Nanobody design against a Wallemia ichthyophaga glutaredoxin domain

The target is a glutaredoxin domain-containing protein from Wallemia ichthyophaga, possibly just one domain of it.

Target sequence: MSEAESFIDSMLSHHLIAVVVYSSIPACQAVLDNISLLQIRSKDLVILDLDEFDGEEATELRQYLYKITHRYDMPFVFFRGTDIPSVYGVDKGDFYFSELQQQLYRNGRQ

The binder is a nanobody of 113 residues, numbered sequentially rather than by an antibody scheme.

Starting design: QVQLQESGGGLVQPGGSLRLSCAASGTDIEFNTVGWYRQAPGKERELVASILPLGKTNYAESVEGRFTISRDNVKNTLYLQMNSLKPEDTAMYYCRDKNFGSWGQGTQVTVSS

The two are predicted to dock like this:
């Protein structure tokens, strides 16, 4: 297991909500803004910004995200280590927010 | 909520060393980009060093080779080892988590004879 794969697995296992973005993409910022409205405890939320990594590291991380989700579309939002189903692409920012809100409501978390 | 507490500053002669610490709570620094910033009187805050998830480090050109950023994930603590200190390193030093960035009180480093 590569360092990138181990990191992603650990990140997802330690956080209720994990968000993976390119901060340079406006639709990713829209999702981050919506996530902030949910007032998730900082211990329950991790945000991984692939724009911070060099191209080789970012590619390794994205390849593993594809391996586990079968998607390349940004942003990724994970709830309890599983990507939120039927939500794709940056144009779906409001949809991601609604789906996540429903998952948090059903599980009694905010 | 993230809380960051800086410590380890002081008065030191040119050529001396200091080690700064930043105890973090409310976030796991292992999974976040964290860094040290400094602000000298009359100047803007500037990035000194950062460490990314997976351990890559970045340094301001003015400190590269003299300063070393590191972290202890068990203690959830960020460090800055400062060697070969110069008067131009005199500043208030702050640590910050990129995603949950509040500025704390900082710790003063003064390099003077």

The site on the target spans helical residues including F7, S10, M11, H14, S42 and E52, the strand from L45 to L48, and loop residues such as H15 and F53. Every structure and outcome here is computed, and none rests on a binding measurement. All substitutions are in the binder, and each round is made on the running best and compared with it.

Round 1. F31Y changes a CDR1 ring that lies against target F7, S10, M11, H14 and H15. It is predicted to be tolerated, with no clear gain, and the starting design stays. Tyrosine keeps those contacts and adds hydrogen bonds to target S10 and H14, which may only repay the cost of taking its hydroxyl out of water.

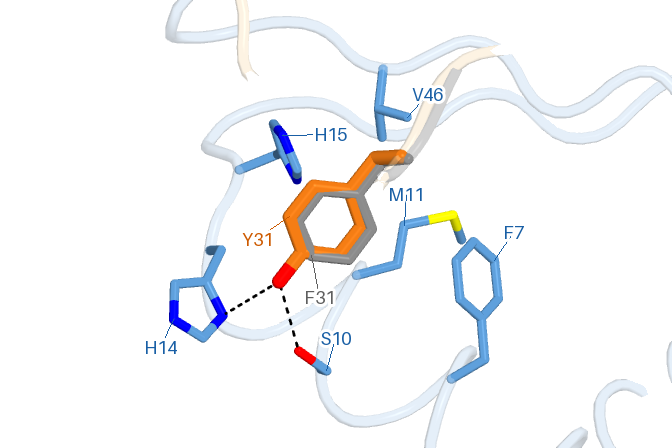
F31Y beside target F7, S10, M11, H14 and H15, with the old side chain gray, the new one orange and target residues blue. In every panel, a dashed line is a polar contact in that particular model; the description keeps to bonds found in a majority of the models.

Round 2. E30I replaces a CDR1 glutamate that only grazes target F7. The prediction is neutral, and the substitution is not kept. Isoleucine is just as peripheral, which probably explains the indifference. Elsewhere, binder K56 gains a salt bridge to target D54 and binder N99 settles against target I47, without evident benefit.

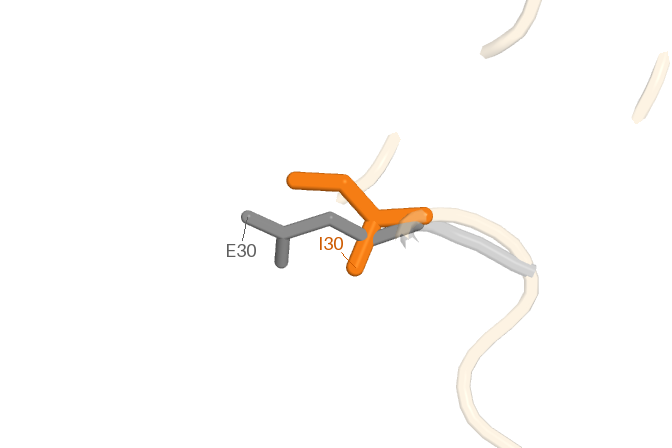
E30I, with no target residue near enough to be drawn.

Round 3. F100L alters the CDR3 ring resting on target S42 and L45. This is predicted to be damaging, so F100 stays. Leucine merely brushes target S42, L45 and I47, and hydrogen bonds from binder G26 to target S42 and from binder N99 to the target I47 backbone disappear. The larger ring probably steadies this whole edge of the interface.

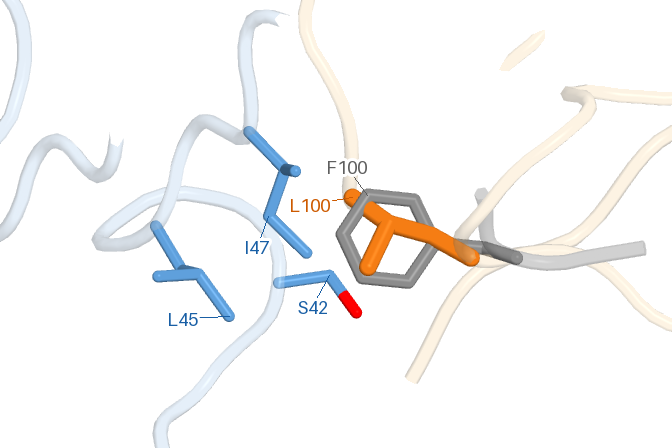
F100L with target S42, L45 and I47.

Round 4. T33H replaces a CDR1 threonine that hydrogen-bonds to target E52. Predicted to be advantageous, it gives a new running best. Histidine keeps the bond and also lies against the glutamate, so its broader polar ring likely fits better. Binder Q1 gains hydrogen bonds to target S42, while binder K98 loses its salt bridge to target D49.

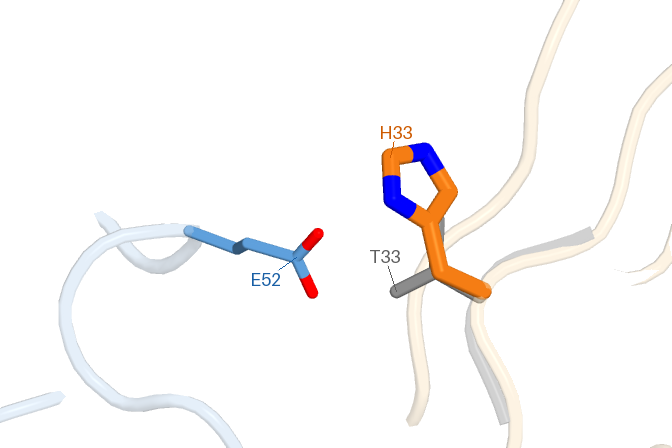
T33H with target E52.

Round 5. F31L exchanges the ring covering target F7, S10, M11 and H15 for a branched aliphatic side chain. The change is predicted to be severely damaging and is dropped. No reliable bound arrangement emerges, suggesting that hydrophobicity alone cannot replace a broad, flat ring.

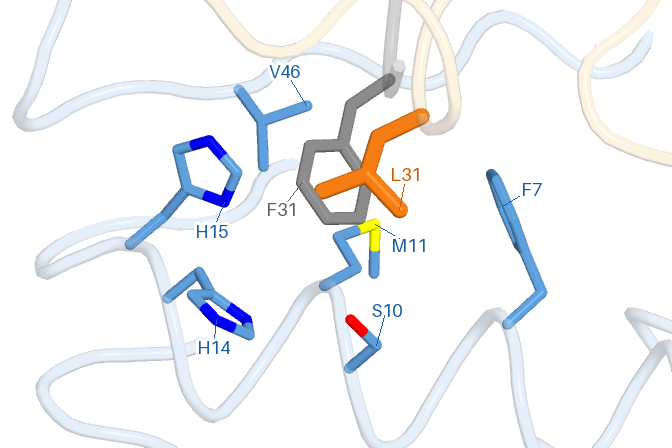
F31L with target F7, S10, M11, H14 and H15.

Round 6. H33T in CDR1 comes with K98R and G101Q in CDR3. Beforehand, H33 touches and hydrogen-bonds to target E52, K98 forms a salt bridge with it, and G101 has no lasting target contact. Together they are predicted to be damaging, and none is kept. T33 and R98 make the same kinds of contact as their predecessors, and Q101 finds no steady partner. Undoing round 4 may contribute, but the contacts do not explain the loss.

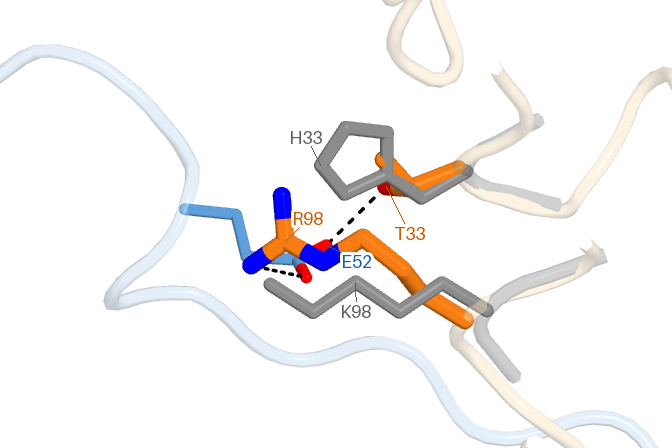
H33T and K98R with target E52.

Round 7. P53V replaces the CDR2 proline nestled against target F7, L48 and F53. The predicted effect is severely damaging, and proline stays. The binder can no longer be placed with confidence. Proline probably both fits this hydrophobic patch and holds the loop in shape.

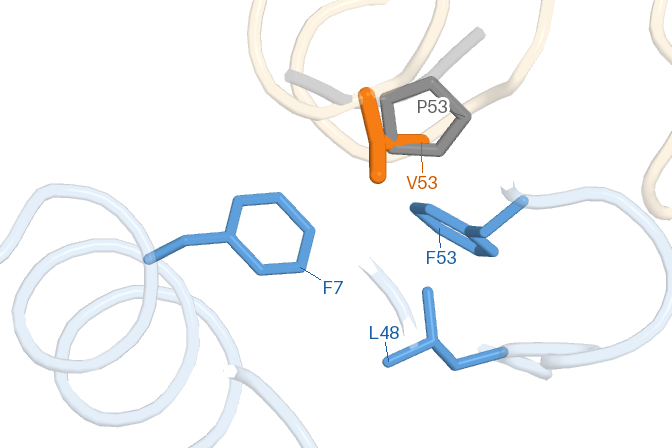
P53V with target F7, L48 and F53.

Round 8. P53I puts a larger branched residue in place of the same proline, over target F7, L48 and F53. It too is predicted to be severely damaging and is discarded. Again there is no dependable model of the complex, so extra hydrophobic bulk seems no substitute for proline's compact ring.

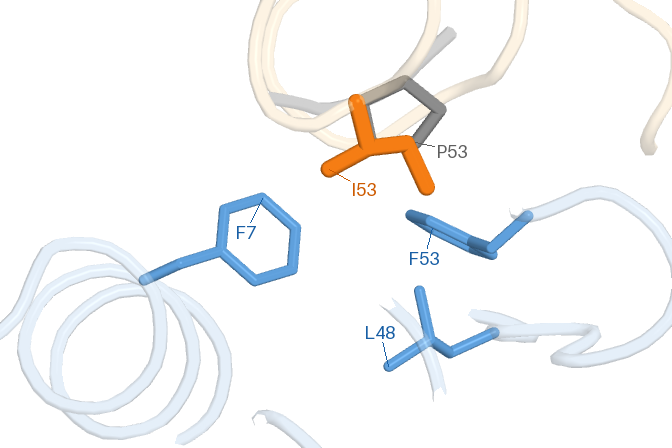
P53I with target F7, L48 and F53.

Round 9. K56R changes a CDR2 lysine at the fringe of target D54 and E57. It is predicted to be tolerated, leaving the running best unchanged. Arginine lies against D54 and forms salt bridges with both acids, but binder Q1 loses its contacts with target R41 and S42. The changes may cancel, or exposed salt bridges may simply be worth little.

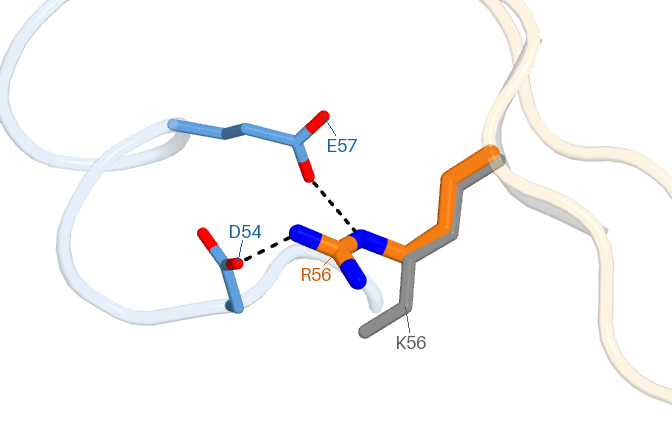
K56R with target D54 and E57.

Round 10. D28L replaces a CDR1 aspartate in glancing contact with target H15. The substitution is predicted to be advantageous and is carried forward. Leucine rests against target H14, probably covering the histidine ring with nonpolar surface that aspartate could not offer.

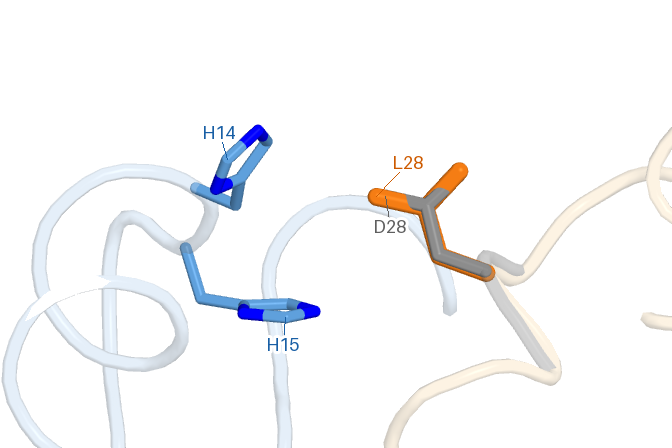
D28L with target H14 and H15.

Round 11. G26Y adds a side chain in CDR1 where the glycine backbone hydrogen-bonds to target S42 and to the backbone of target K43. This is predicted to be severely damaging and is not retained. The bonds vanish and tyrosine only skims S42. Its bulk likely prevents the close approach that the backbone needs.

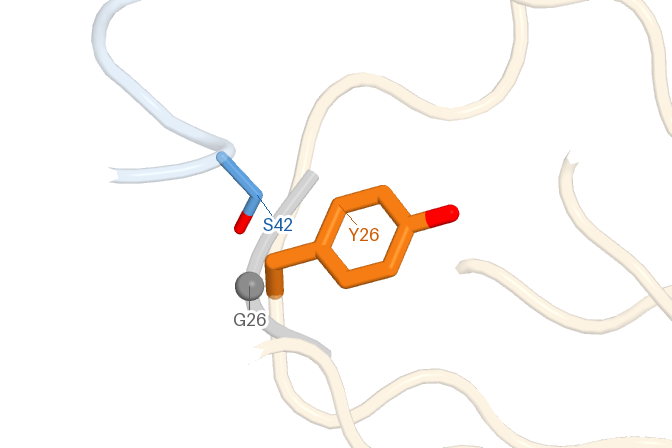
G26Y with target S42.

Round 12. K98R, now alone, changes the CDR3 lysine that forms a salt bridge with target E52. It is predicted to be tolerated, with no net change, and lysine stays. Arginine hardly reaches E52, which suggests that the bridge contributes little.

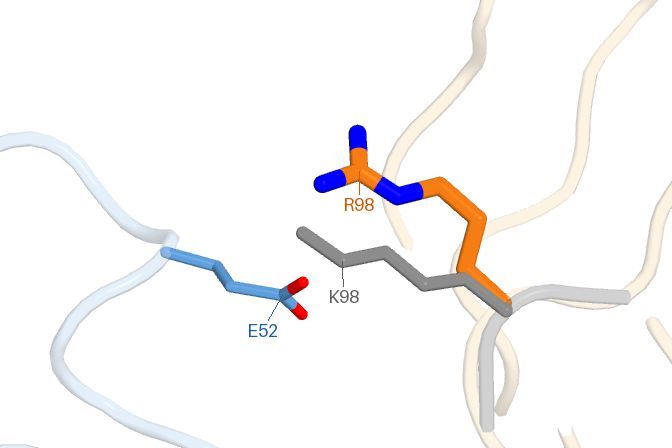
K98R with target E52.

Round 13. F31A strips away the ring that covers target F7, S10, M11, H14 and H15. Predicted to be severely damaging, it is set aside. As with leucine, no trustworthy binding arrangement is found, supporting the idea that the ring anchors CDR1.

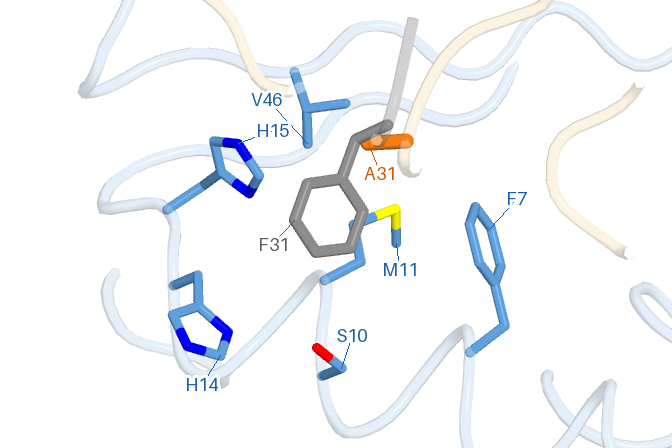
F31A with target F7, S10, M11, H14 and H15.

Round 14. G26N and F31Y in CDR1 come with L52I in CDR2. G26 bonds through its backbone to target S42 and K43, F31 covers target F7, S10, M11, H14 and H15, and L52 touches target E52. The combination is predicted to be advantageous and becomes the running best. N26 preserves the backbone bonds, Y31 hydrogen-bonds to target S10 and H14, and I52 reaches target F53 as well as E52. Binder K98 loses its bridge to target E52. The added contacts may help, but no single substitution can be credited, and F31Y alone was neutral in an earlier design.

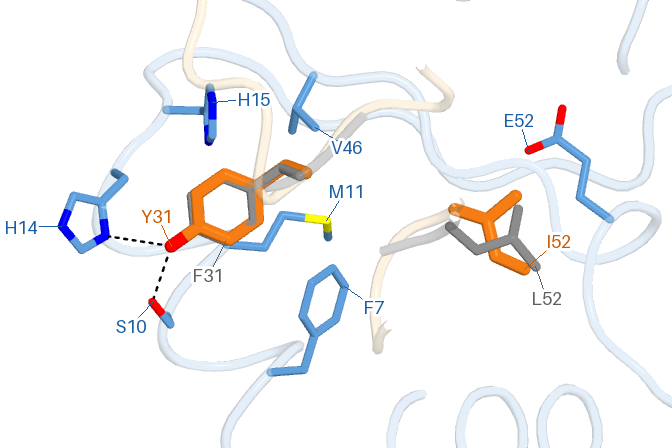
F31Y and L52I with target F7, S10, M11, H14, H15 and E52.

Round 15. N99Y replaces the CDR3 asparagine that hydrogen-bonds to the backbone of target I47. The result is predicted to be damaging, so N99 remains. Tyrosine leans on I47 but loses the bond, which probably matters more than the added surface. New contacts elsewhere, including the restored bridge from binder K98 to target E52, do not compensate.

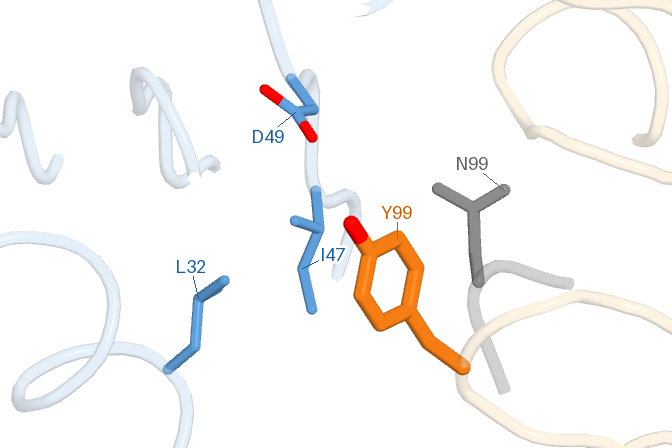
N99Y with target L32, I47 and D49.

Round 16. N99F puts a ring with no hydroxyl in place of the asparagine bonded to the target I47 backbone. It is likewise predicted to be damaging and is left out. Phenylalanine contacts I47 without bonding to it, and salt bridges gained by binder K56 and K98 do not rescue it. The strand appears to need a polar partner.

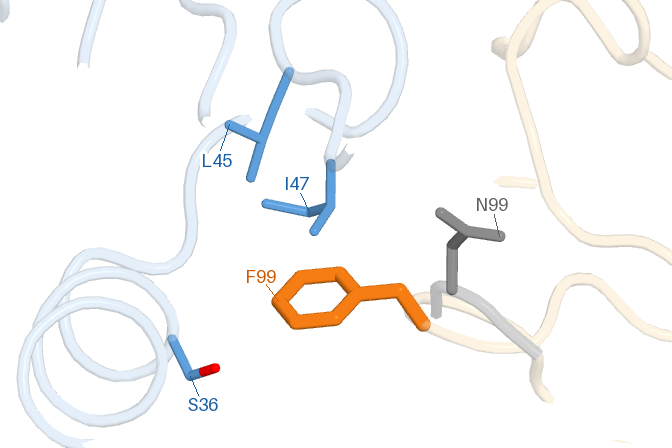
N99F with target S36, L45 and I47.

Round 17. Y31D replaces the tyrosine that lies on target F7, S10, M11 and H15 and hydrogen-bonds to S10 and H14. The prediction is that this is damaging, and tyrosine is retained. Aspartate touches target M11 and hydrogen-bonds to H14 and H15, but leaves F7 and S10. Those bonds may preserve a placement that leucine and alanine lost in earlier designs, without making up for the ring.

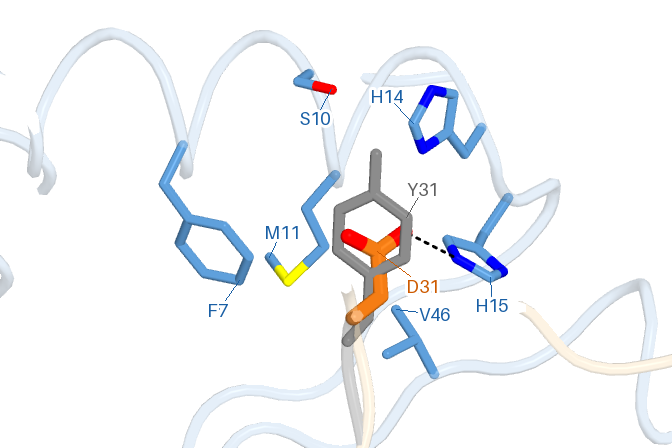
Y31D with target F7, S10, M11, H14 and H15.

Round 18. L54V shortens a CDR2 leucine in contact with target E3, F7, F53 and L61. This is predicted to be damaging, and leucine stays. Valine keeps the other contacts but falls short of L61, so reach is the likely issue.

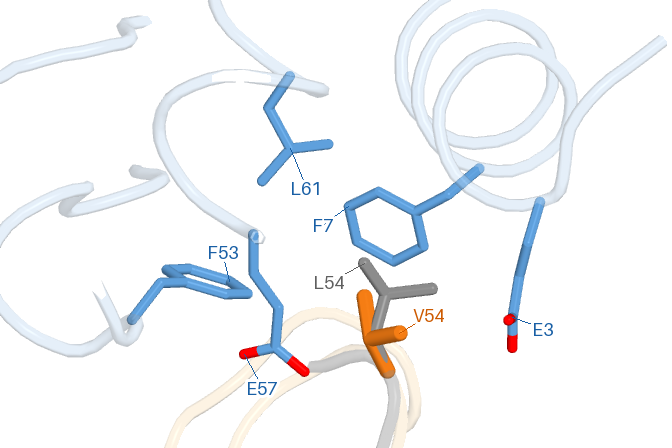
L54V with target E3, F7, F53, E57 and L61.

Round 19. N99R puts a long, charged side chain where asparagine bonds to the target I47 backbone. It is predicted to be severely damaging and is not adopted. Arginine lies against target E52 instead, binder N26 loses its bonds to target S42 and K43, and binder L28 leaves target H14. The whole binder appears to shift, perhaps because arginine cannot fit beside the strand.

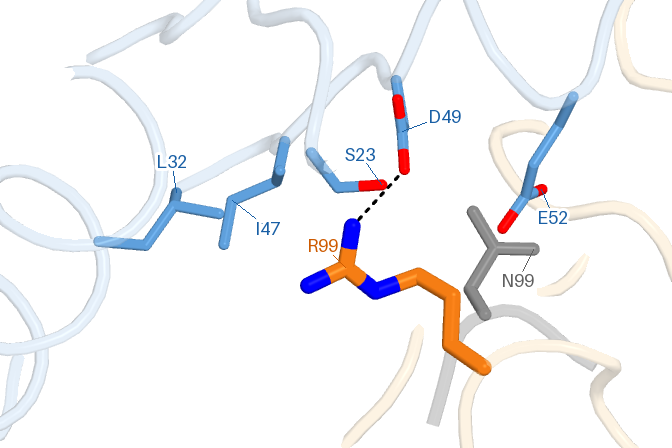
N99R with target S23, L32, I47, D49 and E52, the old binder overlaid on the new pose.

The best design overall comes from round 14 and carries G26N, D28L, F31Y, T33H and L52I. It is predicted to be far better than the start, with a confidently modelled interface.

Final design: QVQLQESGGGLVQPGGSLRLSCAASNTLIEYNHVGWYRQAPGKERELVASIIPLGKTNYAESVEGRFTISRDNVKNTLYLQMNSLKPEDTAMYYCRDKNFGSWGQGTQVTVSS

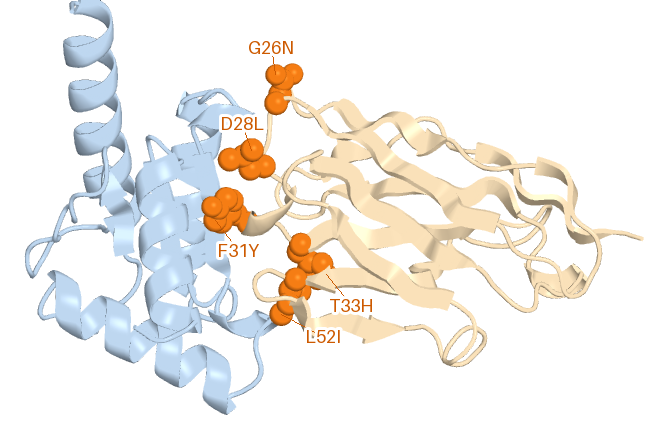
The final complex, with the target pale blue, the binder pale orange and side chains that differ from the start as orange spheres.

The predictions favor a binder that surrounds target F7 with well-fitted, largely nonpolar side chains: an aromatic ring at binder position 31, proline at 53 and a leucine at 54 long enough to reach target L61. Along the target's strand they favor phenylalanine at 100 against L45 and asparagine at 99 bonding to the I47 backbone. Leucine at 28 suits target H14, and histidine at 33 suits target E52. Position 26 does well with glycine or asparagine, keeping its backbone bonded to target S42 and K43.

They disfavor removing the rings at binder positions 31, 53 and 100, shortening 54, and placing bulky side chains at 26 or 99. Neither a hydrophobic residue at 30 nor arginine at 56 or 98 brings a predicted gain, so close fit and backbone hydrogen bonds look more valuable on this target than extra salt bridges.